Mutations of a minibinder against bacterial Killer protein

The starting design is a 63-residue, three-helix minibinder that lies across strands and loops of the bacterial Killer protein.

Target sequence: MIKCFHHKGLELFFTTGNKTGIKPHHAITLKTQLDAMHAAESIDDLNTPASWQLLQLTGDLSGFWSVNVSGNWRLIFRYIENHIELIDYLDYRLPKLQENAEHFISYPY

Starting design: SYREEAERLFEELLRLAYATGASERAPIEYIYIKRLFERGVISPKTAIKMVKGLMKRVREAAQ

Co-folded model of the target and the binder:
């Protein structure tokens, strides 16, 4: 059962169907996933379909899980005592590395 | 300051992730920890701890 969201736009979508806080082409998948999370009786209920790529996070994030929405977008949530909390919705693509522009040293003649 | 150290460690972890070809879990964890730090949900000291732990796991997975 879903207890709370960390993402306001996703919460609005789940509770009202309003899509303004999500990517519109994710709506069908997100509805299916959120409905499954709300009805889940174990974490294994989210292990199918395989395209969701259920993944447990590690270290200080153990207890958090992720499912793939589409492309680089995932849901991240905490699973505890058959409740789902802190649902977040994000693009997990790593930002590009920023180059240091300064690697020349000026020498006076 | 702890904030400046956290920012340097996020940059170091990002470079490590690219250098090792980290995929799946590590990119997700990086992005989420950074999101929590940027939102003020975790302190700079907590972010430092979490980033160091993730860097260790990324290095170990690359071996």
């Amino acid at each position: 059962m879903i207890k709370c969201f960390h993402h306001k736009g996703l919460e609005l979508f789940f509770t009202t169907g309003n899509k303004t806080g999500i990517k519109p082409h994710h709506a069908i998948t997100l509805k299916t996933q959120l409905d499954a999370m709300h009805a889940a009786e174990s974490i294994d209920d989210l292990n199918t379909p395989a395209s969701w790529q259920l993944l447990q996070l590690t270290g200080d994030l153990s207890g958090f899980w992720s499912v793939n929405v589409s492309g680089n977008w995932r849901l991240i949530f905490r699973y505890i005592e058959n409740h789902i909390e802190l649902i977040d919705y994000l693009d997990y693509r790593l930002p590009k590395l920023q180059e240091n522009a300064e690697h020349f040293i000026s020498y006076p003649y | 300051s702890y904030r400046e150290e956290a920012e340097r460690l996020f940059e170091e972890l990002l470079r490590l992730a690219y250098a090792t070809g980290a995929s799946e879990r590590a990119p997700i964890e990086y992005i989420y920890i950074k999101r929590l730090f940027e939102r003020g949900v975790i302190s700079p000291k907590t972010a430092i701890k979490m980033v160091k732990g993730l860097m260790k796991r990324v290095r170990e997975a690359a071996q």

Binder helix 2 supplies most of the interface, meeting target L57, T58, L61, D88 and Y92. Helix 1 rests against target L94, P95 and L97, while helix 3 reaches target T58, D60 and L61. All structures and effects here are predicted, and none is measured. Each variant mutates the template, meaning the best binder so far.

1. R57T shortens a helix 3 arginine that touches and hydrogen-bonds to target T58. The predicted effect is neutral, and the template stays. The threonine makes no lasting target contact, suggesting that this hydrogen bond is dispensable.

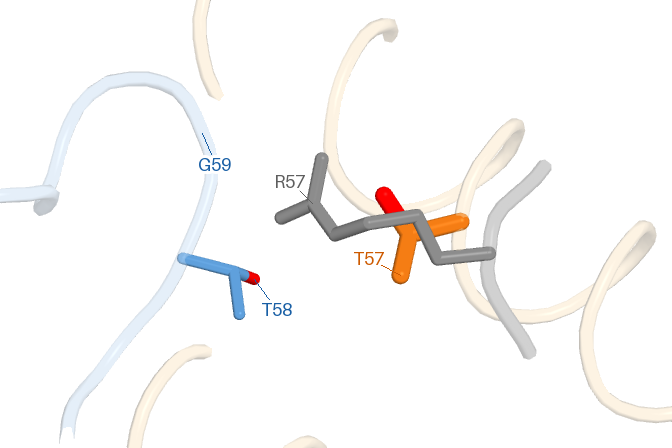
R57T beside target T58 and G59, with the old side chain gray, the new one orange and target residues blue. In every panel, a dashed line is a polar contact in that particular model; a bond that most other predictions lack is treated as absent in the text.

2. R25E and I28D place two acids in helix 2. Binder R25 lies against target L55 and T58 and hydrogen-bonds to the Q56 backbone; binder I28 contacts target L57, R74 and Y92. A large predicted loss follows. The binder has no reliable placement, possibly because charges suit these partly nonpolar sites poorly, though neither mutation is isolated.

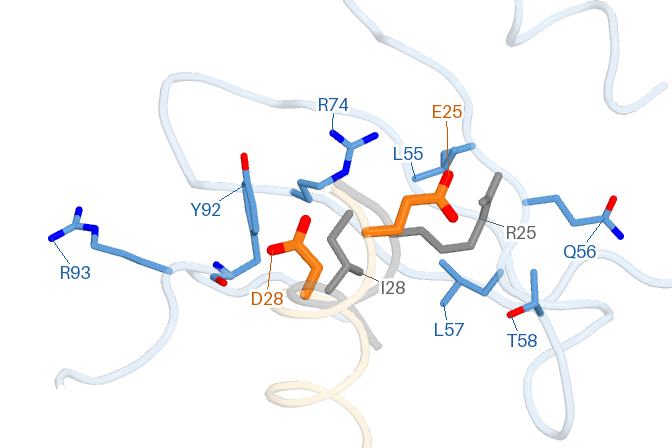
R25E and I28D laid onto the template's pose, near target L55, Q56, L57, T58, R74 and Y92.

3. I28R alone replaces the isoleucine lying against target L57, R74 and Y92. The predicted effect is strongly negative. No dependable binding mode emerges; arginine probably sacrifices nonpolar packing while bringing positive charge near target R74.

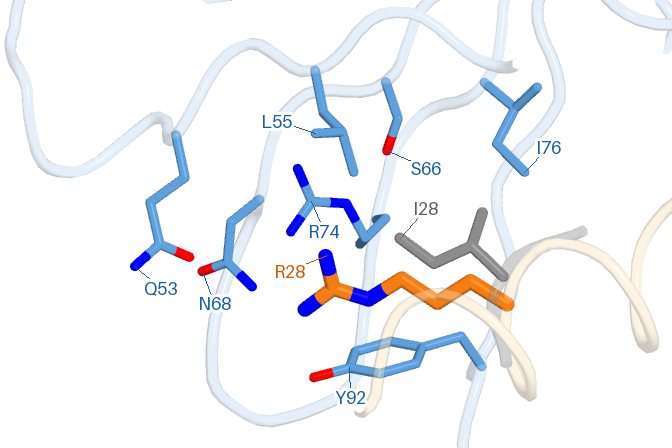
I28R laid onto the template's pose, near target L55, R74, I76 and Y92.

4. E29A removes a glutamate that contacts target L57 and L61 and hydrogen-bonds to both the backbone and side chain of target T58. The predicted loss is large. The binder's position becomes uncertain, suggesting that the carboxylate anchors helix 2 to this loop.

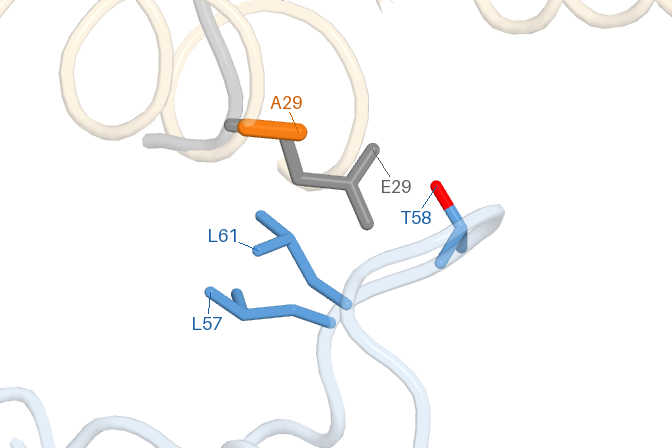
E29A with target L57, T58 and L61.

5. E29G removes that same side chain entirely from its site on target L57, T58 and L61. The predicted effect is negative. Glycine makes no steady contact, and binder R57 loses its hydrogen bond to target T58, although binder R39 gains one to the target H6 backbone. This again suggests an anchoring glutamate, but the contacts do not explain why alanine fares worse.

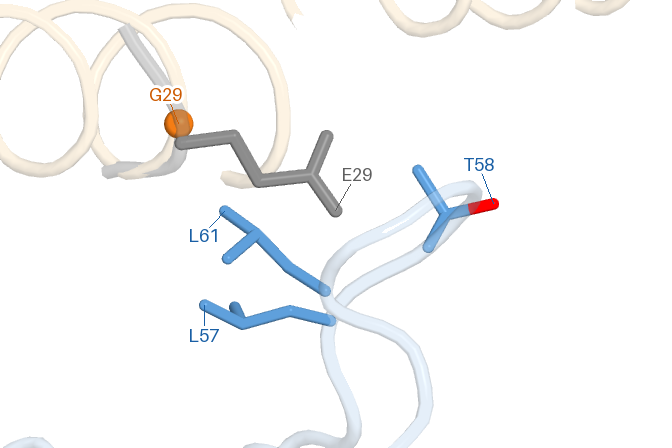
E29G with target L57, T58 and L61.

6. R25V replaces the arginine on target L55, Q56 and T58, while I31Y enlarges a helix 2 residue touching target Y92. Together they give a large predicted loss. The binder cannot be placed with confidence. Lost arginine contacts, crowding by tyrosine or both could be responsible.

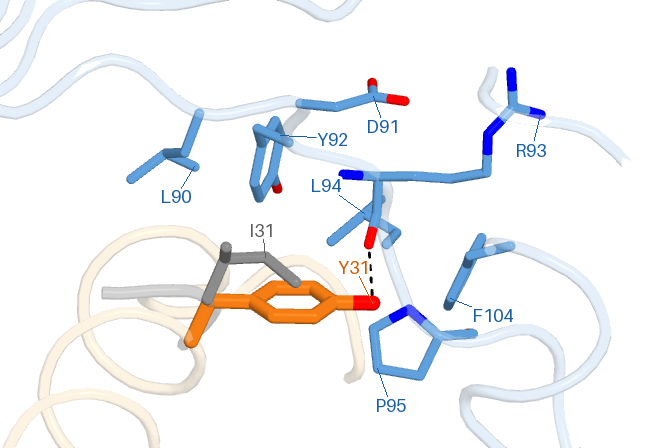
I31Y near target L90, D91, Y92 and L94.

7. I33V trims a helix 2 side chain resting on target L61. Predicted binding is essentially unchanged, and the template is kept. Valine only grazes that leucine, so close packing here appears unnecessary.

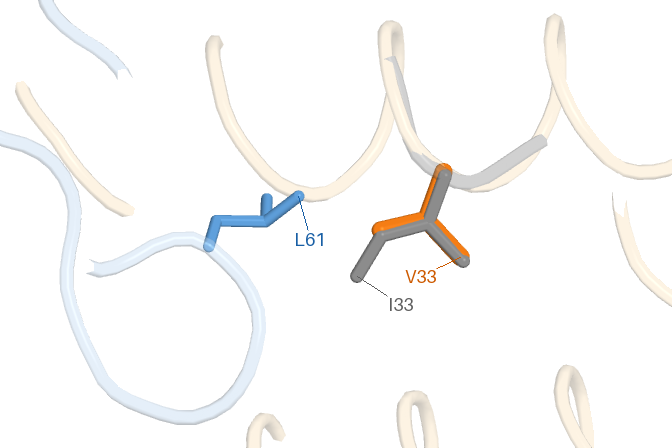
I33V beside target L61.

8. Y30E replaces a helix 2 ring lying on target L94 and P95, and I31F adds a ring where isoleucine meets target Y92. The result is a predicted loss. Phenylalanine reaches target L90, D91, Y92 and Y109, but glutamate finds no stable partner, and helix 1 loses contacts with target L94 and L97. Loosening at that loop may outweigh the added packing.

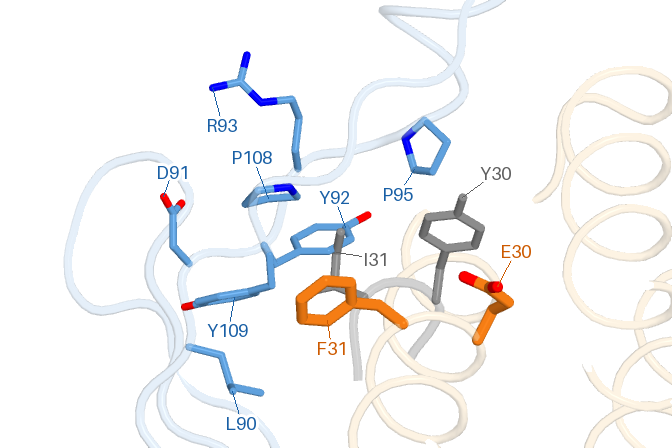
Y30E and I31F near target L90, D91, Y92, P95 and Y109.

9. Y18K replaces a helix 1 tyrosine that contacts target L94, P95 and L97 and hydrogen-bonds to the backbone at L94 and P95. The predicted effect is neutral, and the mutation is not adopted. Lysine retains both leucine contacts and the bond to target P95, so its long chain plausibly does much of the ring's work.

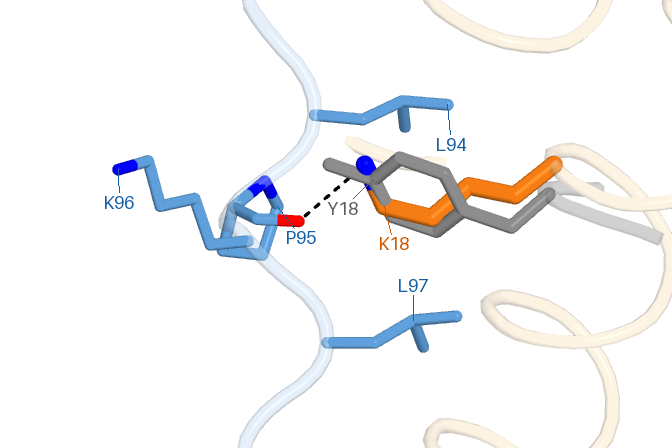
Y18K with target L94, P95, K96 and L97.

10. K49R exchanges the helix 3 lysine that forms a salt bridge with target D60. It brings a predicted gain and becomes the template. Arginine keeps the bridge, binder Y32 gains contact with target L90, and binder R35 and R39 hydrogen-bond to the backbones of target Y89 and H6, respectively. The longer side chain may let helix 2 settle more favorably.

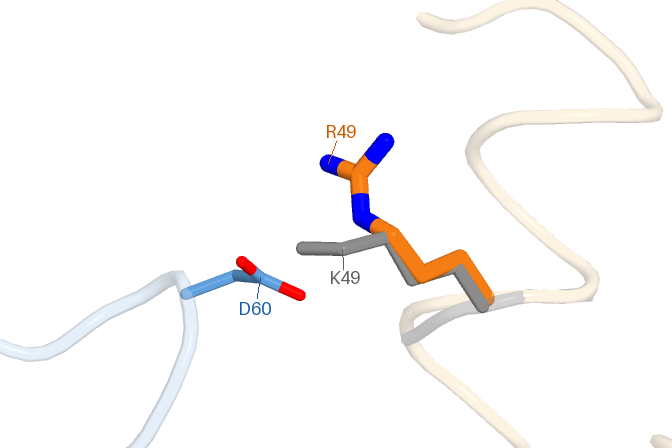
K49R beside target D60.

11. I31Y and R35I alter adjacent turns of helix 2. In the new template, binder I31 touches target L90 and Y92; binder R35 contacts target L90, forms a salt bridge with D88 and bonds to the Y89 backbone. The predicted effect is strongly negative. Tyrosine meets target Y92 and bonds to the D91 backbone, while the new isoleucine keeps only target L90. Losing the arginine's polar contacts is a plausible cause, though tyrosine may contribute.

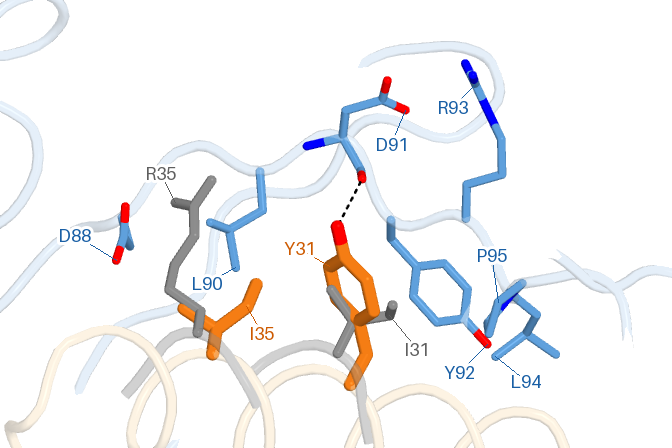
I31Y and R35I near target D88, L90, D91 and Y92.

12. V41D puts an acid in a binder loop where valine touches target H6. No appreciable change is predicted, and the template stands. Aspartate keeps the contact and adds a hydrogen bond to the histidine, perhaps only repaying the cost of shedding water.

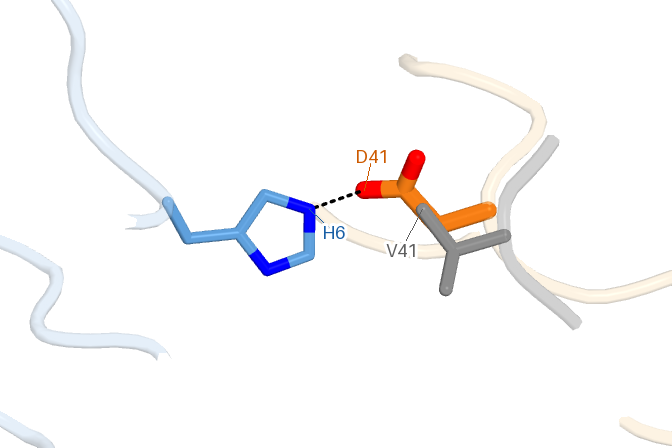
V41D beside target H6.

13. I28L reshapes the side chain on target L57, R74, I76 and Y92, while R39M removes a helix 2 salt bridge to target D88 and a bond to the H6 backbone. The pair produces a predicted loss. Leucine keeps the same partners, but methionine merely rests on target H6, and binder R35 loses its bond to target Y89. The missing polar contacts seem the likelier cause, although the mutations are not separated.

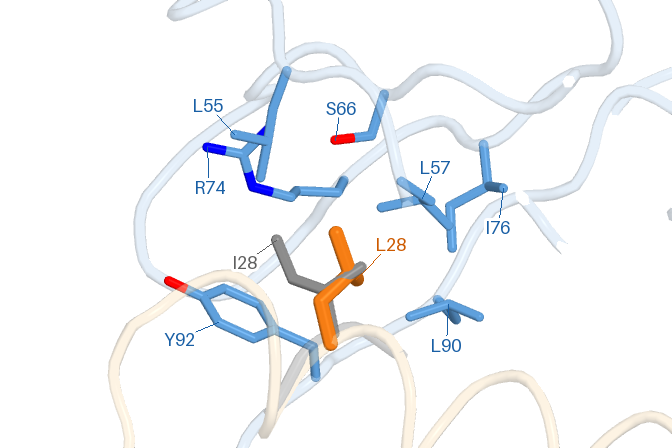
I28L among target L57, R74, I76 and Y92.

14. I31N and R35N substitute short amides for the isoleucine on target L90 and Y92 and the arginine on target D88, Y89 and L90. A large loss is predicted. Binder N31 touches target Y92 and bonds to the backbone at Y92 and R93, while binder N35 contacts only target L90. As in variant 11, new backbone bonds apparently fail to compensate for what is removed.

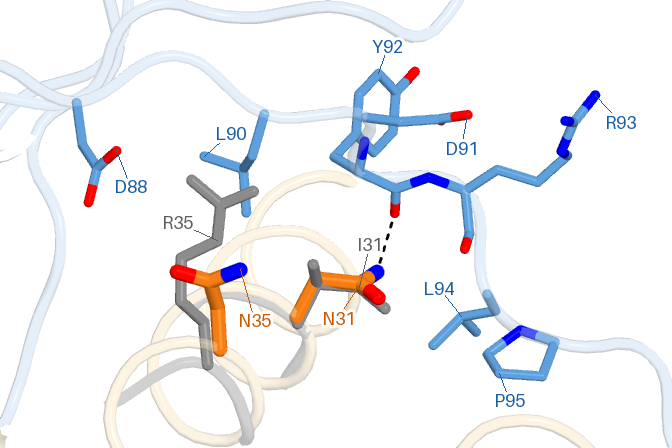
I31N and R35N near target D88, L90, Y92 and R93.

15. A17M lengthens a helix 1 residue that scarcely reaches target L94, and I31A shrinks the one on target L90 and Y92. The predicted effect is positive, and both join K49R in the template. Methionine packs against target L94 and alanine still meets target Y92, though some contacts lapse, including the bond from binder Y18 to target L94. Better filling at position 17, less bulk at 31 or both may account for the gain.

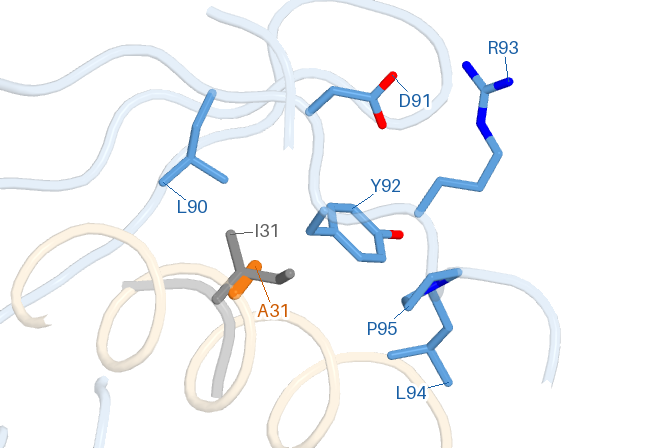
I31A near target L90, Y92 and L94.

16. Y30E, now alone, replaces the tyrosine lying against target L94. The outcome is a predicted loss. Glutamate again holds no persistent contact, which supports a role for the ring in covering this leucine and suggests that Y30E contributes to the loss in variant 8.

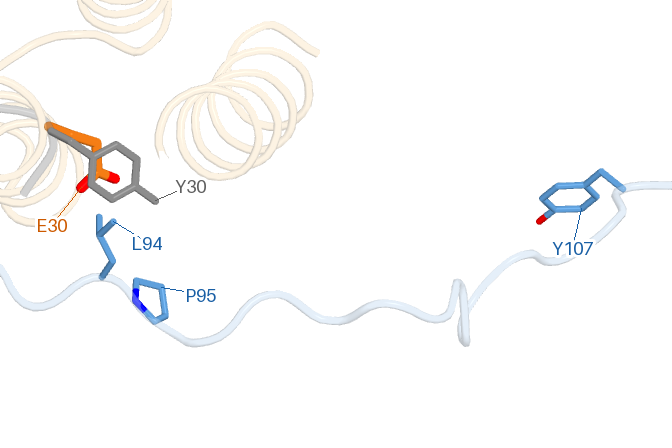
Y30E with target L94, P95 and Y107.

17. Y32E replaces a helix 2 ring seated among target L61, F64, I76, D88 and L90. The predicted effect is strongly negative. Glutamate still touches target L61, I76 and L90, but loses F64 and lies near the negatively charged D88. Repulsion and the burial of charge among nonpolar groups probably both contribute.

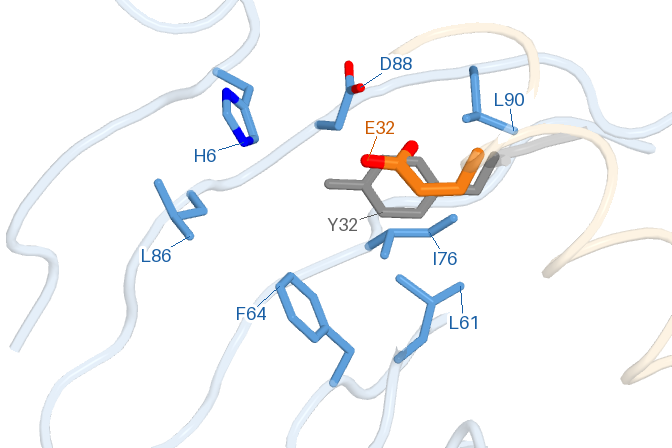
Y32E among target L61, F64, I76, D88 and L90.

18. M17F puts a ring in place of the methionine on target L94. Predicted binding stays about level, so methionine remains. Phenylalanine contacts the same leucine, suggesting that either large nonpolar side chain serves.

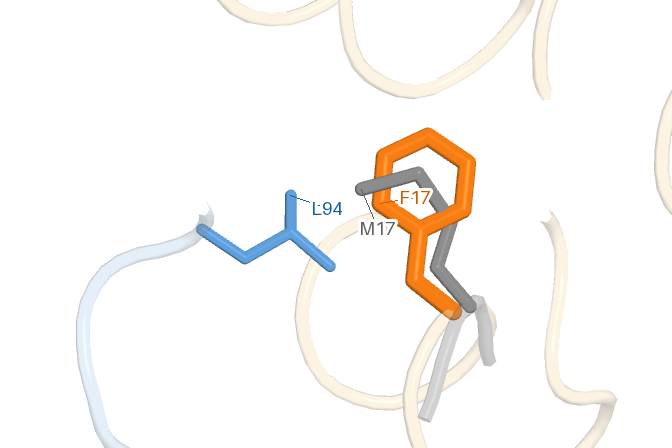
M17F beside target L94.

19. E11D shortens a helix 1 acid that has no steady target contact. The predicted effect is neutral, and the template is unchanged. Aspartate also lacks a partner, consistent with a position outside the interface.

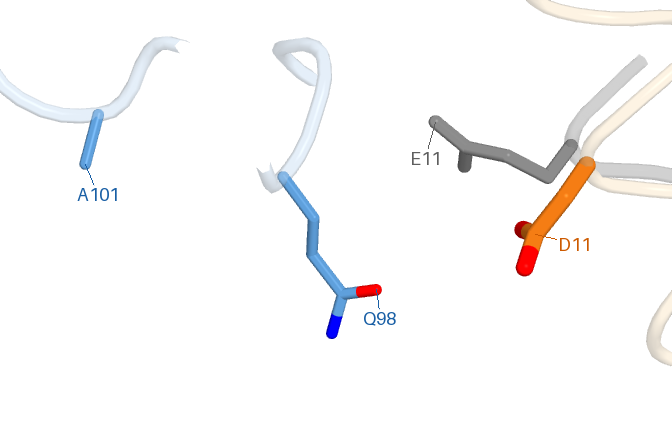
E11D with target Q98 and A101.

The best design is variant 15, which carries A17M, I31A and K49R. It has a confidently modelled interface and shows a large predicted gain over the start.

Final design: SYREEAERLFEELLRLMYATGASERAPIEYAYIKRLFERGVISPKTAIRMVKGLMKRVREAAQ

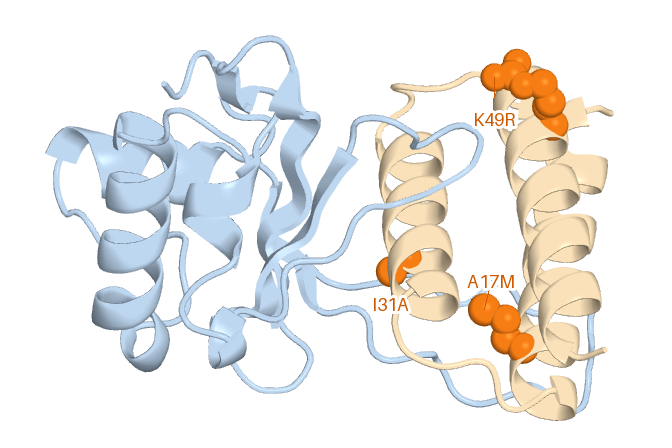
The final complex, with the target pale blue, the binder pale orange and side chains that differ from the start as orange spheres.

Against this target, the predictions favor nonpolar packing by helix 2, flanked by polar anchors. Binder position 32 suits an aromatic ring against target L61, F64 and I76, and position 28 an aliphatic side chain near target I76 and Y92. Glutamate at 29 supplies hydrogen bonds to target T58. Arginines at 35 and 39 pair with target D88 and appear worth keeping, although each is changed only alongside another mutation. At 49, arginine is favored over lysine opposite target D60.

Around target L94, the predictions favor tyrosine at binder position 30 and methionine or phenylalanine at 17, in combination with alanine at 31. Positions 11, 18, 33, 41 and 57 tolerate the substitutions tried. The changes to avoid are charge at 28, acids at 30 or 32, truncation of the glutamate at 29, and combinations that give up a salt bridge to target D88, even when they add hydrogen bonds nearby.